Substitutions in an antibody Fv against a DUF2171 protein

The target is a DUF2171 domain-containing protein from Myxococcota, possibly a single domain of it: MQVGDQVYLKEGGTMFGAVRAVHAHGLQIYVENSGDFDVKAEAVAAVHDGKVLLNPEKLGPALRTAISHAHRAEEAR

The starting antibody Fv is: VH: QVQLVQSGGEVKKPGASVKVSCKASGYTFTDLGISWVRQAPGQGLEWMGWIYLNSGLTNYEQKFQGRVTMTTDTSTGTAYMELRSLTSDDTAVYYCARMMEDDDYDTFKSGMDVWGQGTTVTVSS VL: DIQLTQSPDSLAVSLGERATINCKSSQSLLYDFDQKNYLAWYQQKPGQPPKLLIYWASTRASGVPDRFSGSGSGTDFTLTISSLQAEDVAVYYCQQDLEVPMTFGGGTKVDIK

Structure prediction before any mutation:
Amino acid sequence: MQVGDQVYLKEGGTMFGAVRAVHAHGLQIYVENSGDFDVKAEAVAAVHDGKVLLNPEKLGPALRTAISHAHRAEEAR
Amino acid sequence: QVQLVQSGGEVKKPGASVKVSCKASGYTFTDLGISWVRQAPGQGLEWMGWIYLNSGLTNYEQKFQGRVTMTTDTSTGTAYMELRSLTSDDTAVYYCARMMEDDDYDTFKSGMDVWGQGTTVTVSS
Amino acid sequence: DIQLTQSPDSLAVSLGERATINCKSSQSLLYDFDQKNYLAWYQQKPGQPPKLLIYWASTRASGVPDRFSGSGSGTDFTLTISSLQAEDVAVYYCQQDLEVPMTFGGGTKVDIK
């Protein structure tokens, strides 16, 4: 994991954010149209090829809502 | 209560590998984060990396990248640390330690609150 | 990488007296998002693993006696033992867990004078 890695819920899905910082216990991500969220390492399902995949079952309600709004903004174009 | 029990001490020759086990019991979280920390004789503590037991996600200190592999066996709740291409500089006590966690989705904790008893690895020719 | 410098390297303190250990970080350990300092303190006795005393710079871990306290913010941190007991003879380490790699201070040996 490194700063700038793209963040997804599944392989081949739509990017909703990027890694802003990597911490000892997880990472901080930027979610498009919603700002910054802390993500515990346990919620990371995989890391490869400049991508971070999150396990939606390990995400809190606020972050899940923010992810849905990231796609809505792109759809409104 | 989480307890961490490590495998026994080992004597190795330079160039060999060692694999230390760390068995967690009393495990109450869906994913347990384990750091590996070593201490050479008469020296301070040196962080080697961490692994999360259920996901297998790892983070290695740069000094050990290429020589260390951390793995898990989720069926037994066991973490492993393998260090390859040993030299006498790798003589140390190797600890596993739980990184403190709680049930909150977005709250980081700090500190390693449960430690294994340590595994002495001696590398001599 | 974040470097931690402890001082002194060793100290001798009479029973019942105050022991003070300092830890200086090369970078701020304050995480702006949650306003916590990611600095921990450990005690290690000969032949034993380290034991967590303090996390978040000033929060005592479960079961740690009240005579142990942590203070400081940003780059300057202090562990205080308000009334040294015989069982407090050990080496004390600070450790940052804001960023990987996690790093430790060099240690401070505390003895009875």

All structures and binding outcomes here come from prediction, and none has been measured.

The first design is the light V100→L mutant (each chain is numbered sequentially), and its predicted binding is enhanced. In CDR-L3, the valine rests against target A24, and so does the leucine. Heavy D31 also gains contact with target K58. The local contacts change little, though leucine's longer reach may fit the surface around this small alanine better. This design becomes the running best.

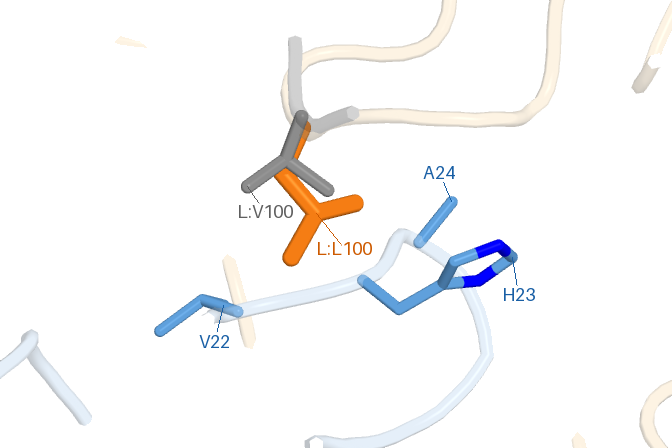
Light V100→L beside target V22, H23 and A24, with the old side chain gray, the new one orange and the target's residues blue. Each close-up shows one of several predicted models, with close polar atoms joined by dashes; the text goes by what most predictions agree on, which may be fewer bonds.

Following heavy Y105→R + S110→G, both in CDR-H3, the modelled complex is much less stable. The tyrosine lies across the target loop at K58, L59 and G60, whereas arginine reaches only G60, and heavy D31 loses target K58. Position 110 just grazes target H25 as either residue. A positive charge may be unwelcome near K58, or glycine may loosen the CDR, but the pair does not separate these effects.

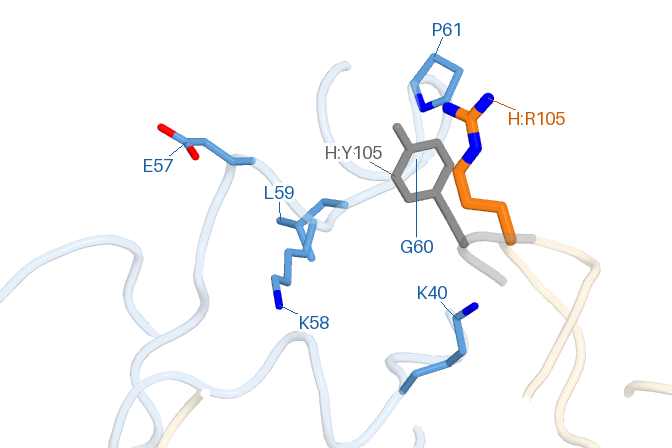
Heavy Y105→R with target K40 and the stretch from E57 to P61.

Adding heavy Y105→P + F108→W to the binder should make binding tighter. Proline keeps target L59 and G60, gives up K58, and may stiffen CDR-H3. Tryptophan occupies the phenylalanine's site among target H23, H25, G26, D38 and K40, extends to L27, and hydrogen-bonds to the backbone of V39, which a phenylalanine side chain cannot do. Elsewhere, heavy S55 meets target A45, light L100 meets H23, and light E99 forms a hydrogen bond with H23. Neither substitution can take sole credit, and both are carried forward.

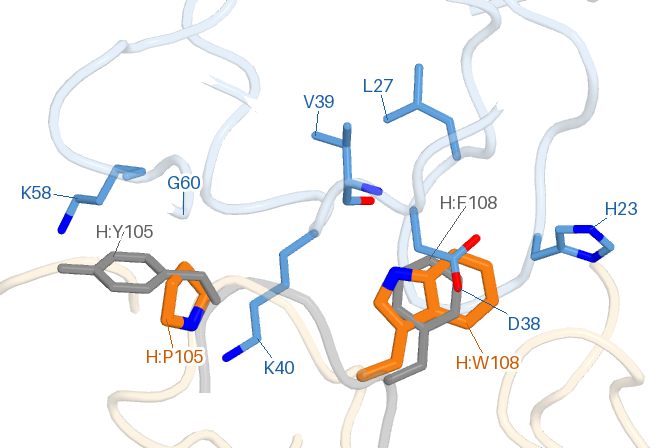
Heavy Y105→P + F108→W with target H23, L27, D38, V39, K40, K58 and G60.

For the heavy Y52→H + light L100→W variant, the predicted affinity declines sharply. In the running best, heavy Y52 of CDR-H2 sits against target A41 and E42, and light L100 against H23 and A24. The variant cannot be placed reliably on the target, so its contacts are unknown. Histidine may cover too little of the helix, or tryptophan may crowd A24.

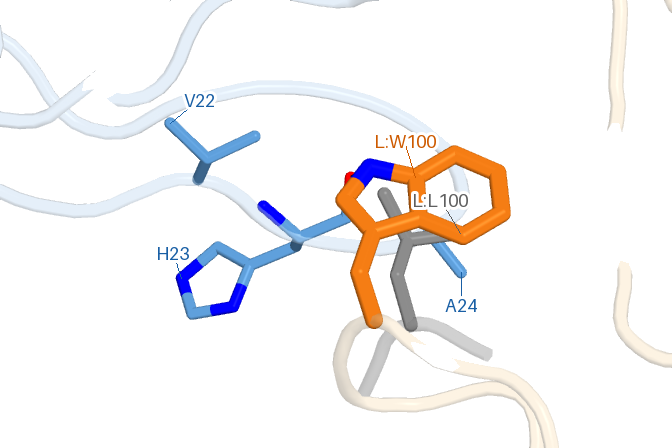
Light L100→W near target V22, H23 and A24.

With heavy L57→R in place, the binder is predicted to underperform the running best by a wide margin. This CDR-H2 leucine nestles against target M1, V44 and V47, all nonpolar. No dependable bound structure emerges with arginine, but a likely explanation is that this hydrophobic patch offers its charge no partner.

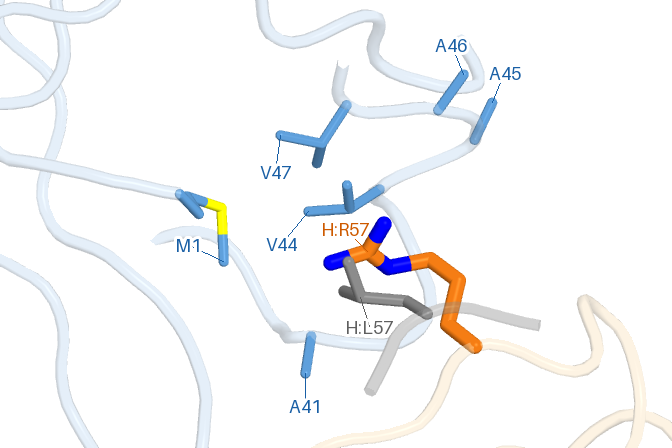
Heavy L57→R with target M1, A41 and V44 through V47.

Swapped into the running best, light F33→T + L98→P severely impairs predicted binding. Light F33, in CDR-L1, leans on target D36 and D38, while light L98, in CDR-L3, makes a backbone-to-backbone hydrogen bond with A24. The variant's position on the target is uncertain. Proline restricts the backbone and lacks an amide hydrogen, so it could disrupt that bond, although threonine may share the blame.

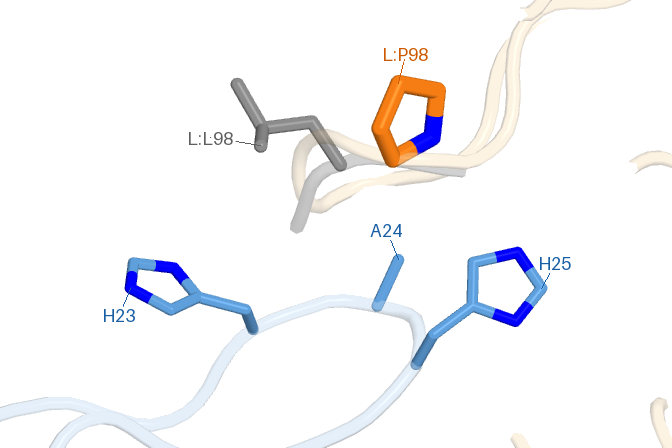
Light L98→P beside target H23, A24 and H25.

In the light F33→Y + M102→F mutant, computed binding is greatly diminished. Tyrosine keeps no consistent hold on the target, giving up D36 and D38, while phenylalanine touches A24 as the CDR-L3 methionine does. Heavy S55 and L57 shift their contacts, heavy D102 loses its salt bridge to target K40, and heavy W108 loses H23. Such scattered changes suggest that the extra bulk at one or both positions nudges the whole Fv.

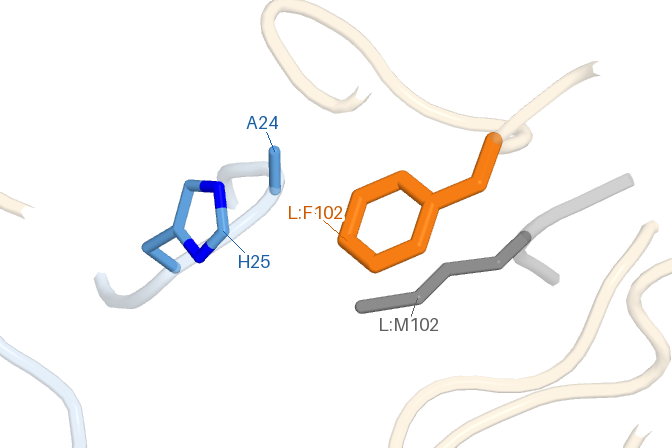
Light M102→F next to target A24 and H25.

Following heavy D106→Y, the complex is expected to be far less stable. The CDR-H3 aspartate only brushes target G60 and P61. Tyrosine presses against G60 and hydrogen-bonds to the backbone of G60, A62 and L63, while light D97 loses its backbone hydrogen bond to target H25. The contacts do not readily explain so large a drop, and they show that a residue can gain interactions while the design as a whole suffers.

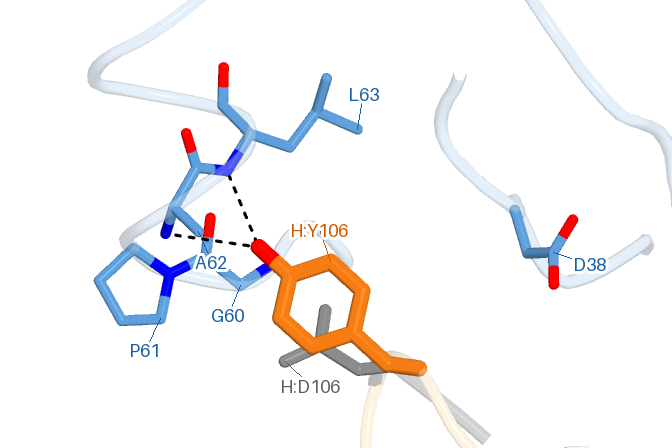
Heavy D106→Y with target D38 and G60 through L63.

Adding heavy Y52→W + D102→W should make binding much weaker. Heavy Y52 covers target A41 and E42, and heavy D102, in CDR-H3, holds K40 through both a backbone hydrogen bond and a salt bridge. The model finds no convincing placement for the variant. Tryptophan cannot supply the salt bridge, and either large ring might obstruct the fit. The running best stays as it is.

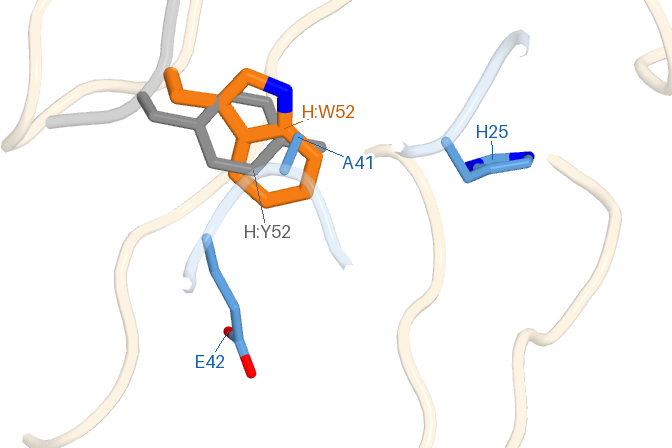
Heavy Y52→W near target H25, A41 and E42.

For the light L98→V variant, the computed affinity declines steeply. The backbone hydrogen bond to target A24 disappears, leaving only a glancing contact. Heavy W108 gains contact with target V39 but loses H23, heavy L57 loses V47, and the salt bridge from heavy D102 to K40 breaks. Valine branches close to the backbone and may, like proline, disfavor the loop shape that meets A24. A side chain can thus matter even where the contact is made by the main chain.

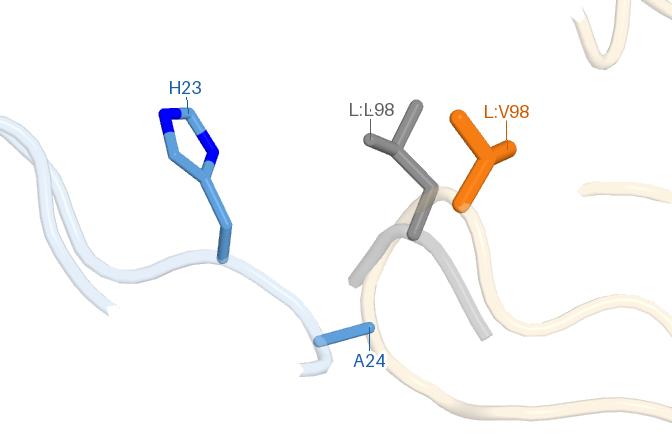
Light L98→V beside target H23 and A24.

With light Y31→G in place, the modelled binder appears to underperform the running best. This CDR-L1 tyrosine lies against target H23 and D38 and hydrogen-bonds to D38, and glycine makes no lasting contact. Heavy W108 still touches target V39 but loses its hydrogen bond there and its contact with H23, while heavy D102 loses its salt bridge. The tyrosine probably both grips the target and helps seat the tryptophan.

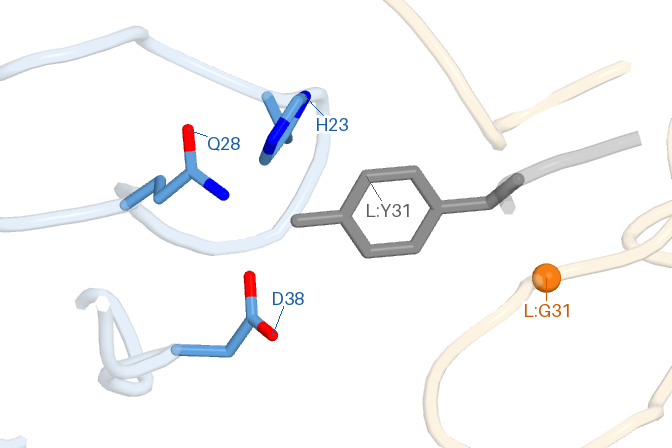
Light Y31→G with target H23, Q28 and D38.

Swapped into the running best, light F33→N boosts predicted binding. The phenylalanine sets a nonpolar ring against the acidic target residues D36 and D38, and asparagine replaces that with a hydrogen bond to D38. A compact amide seems to suit this spot. Threonine and tyrosine can also donate hydrogen bonds, but each appears only alongside another substitution, so their own effects are unknown. Light N33 joins the running best.

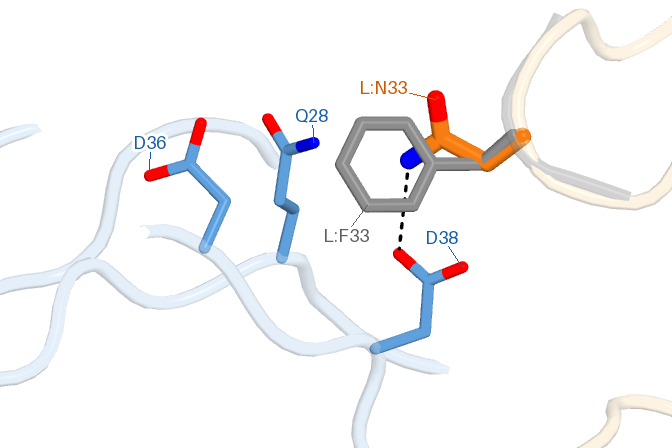
Light F33→N with target Q28, D36 and D38.

In the heavy D102→N + K109→E mutant, predicted binding is roughly preserved. Asparagine keeps the backbone hydrogen bond to target K40 and trades the salt bridge for a neutral hydrogen bond, so a charge here appears dispensable in this pairing. At CDR-H3 position 109, the backbone hydrogen bond to target H25 fades to a faint contact. Heavy M99 picks up H25, but light Y38 loses it, light D97 loses its backbone bond to it, and light Y31 loses H23. With no clear gain, the pair is not kept.

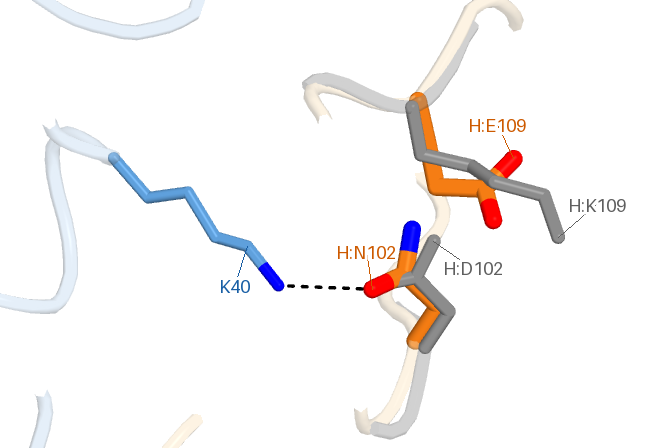
Heavy D102→N + K109→E with target K40.

Following heavy K109→E alone, the modelled complex is less stable. This time the glutamate keeps the backbone hydrogen bond to target H25 and adds a salt bridge to K40, but it also comes close to the like-charged E42. Heavy M99 again gains H25, while light Y38 and D97 suffer the same losses there. Repulsion and the disturbance around H25 may outweigh the new bridge. The comparison with the previous design suggests that heavy D102→N offsets the cost, perhaps by reducing the negative charge crowded around K40.

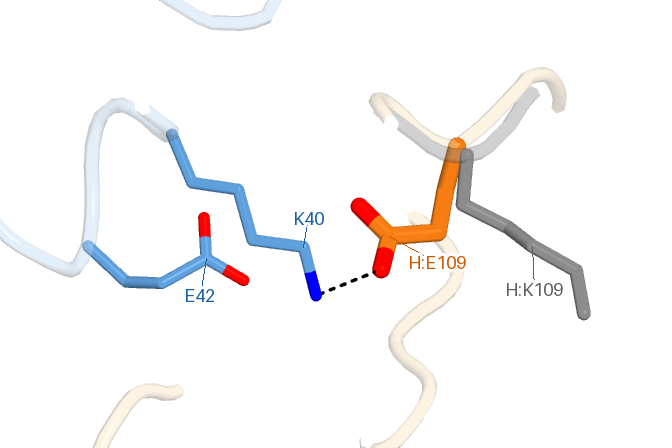
Heavy K109→E with target K40 and E42.

Adding heavy W108→Y to the binder should make binding weaker. Tyrosine retains target H25, G26, D38 and K40, but loses H23 and hydrogen-bonds to the backbone of L27 instead of V39. Light D97 loses its backbone hydrogen bond to target H25, and light E99 its bond to H23. The larger indole seems to fill this site better, so tryptophan stays.

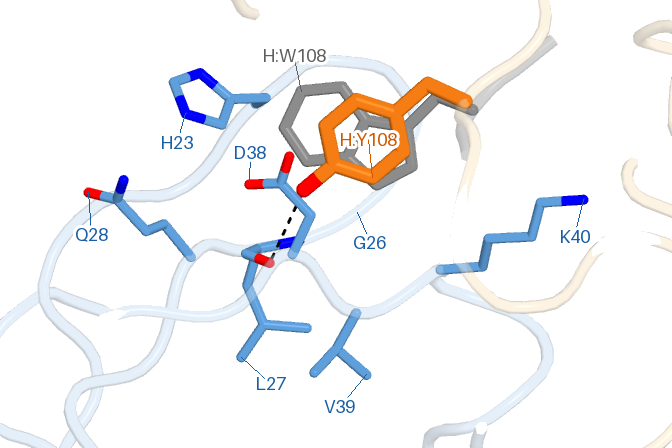
Heavy W108→Y with target H23, G26 through Q28, and D38 through K40.

The best design overall carries heavy Y105→P + F108→W and light F33→N + V100→L. It is predicted to bind far better than the starting Fv, with a confidently modelled interface. Its sequence is: VH: QVQLVQSGGEVKKPGASVKVSCKASGYTFTDLGISWVRQAPGQGLEWMGWIYLNSGLTNYEQKFQGRVTMTTDTSTGTAYMELRSLTSDDTAVYYCARMMEDDDPDTWKSGMDVWGQGTTVTVSS VL: DIQLTQSPDSLAVSLGERATINCKSSQSLLYDNDQKNYLAWYQQKPGQPPKLLIYWASTRASGVPDRFSGSGSGTDFTLTISSLQAEDVAVYYCQQDLELPMTFGGGTKVDIK

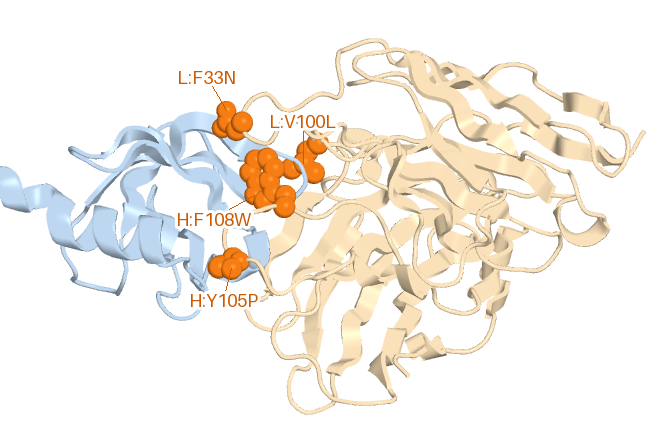
The whole final complex, with the target pale blue, the binder pale orange and the side chains that differ from the start as orange spheres.

The predictions favor an interface centered on target H23 to H25 and D38 to K40, with tryptophan at heavy 108 spanning the two segments. Around A24, they favor leucine at light 100 for nonpolar contact and at light 98 to preserve the backbone hydrogen bond. Target D38 suits hydrogen-bond donors, namely light Y31 and N33, and K40 suits aspartate at heavy 102, or asparagine when paired with heavy E109. The patch at target V44 and V47 calls for a hydrophobic residue such as heavy L57. The best design also keeps heavy Y52 against target A41 and E42 and places heavy P105 against L59 and G60, though neither is tested alone.

The predictions disfavor arginine at heavy 57, tyrosine at heavy 106 or 108, a lone glutamate at heavy 109, valine at light 98 and glycine at light 31. Bulky rings at light 100 and 102 or heavy 102 are suspect, though they appear only in paired substitutions. A new contact is worth pursuing when it leaves the existing network around target H23, A24 and H25 intact.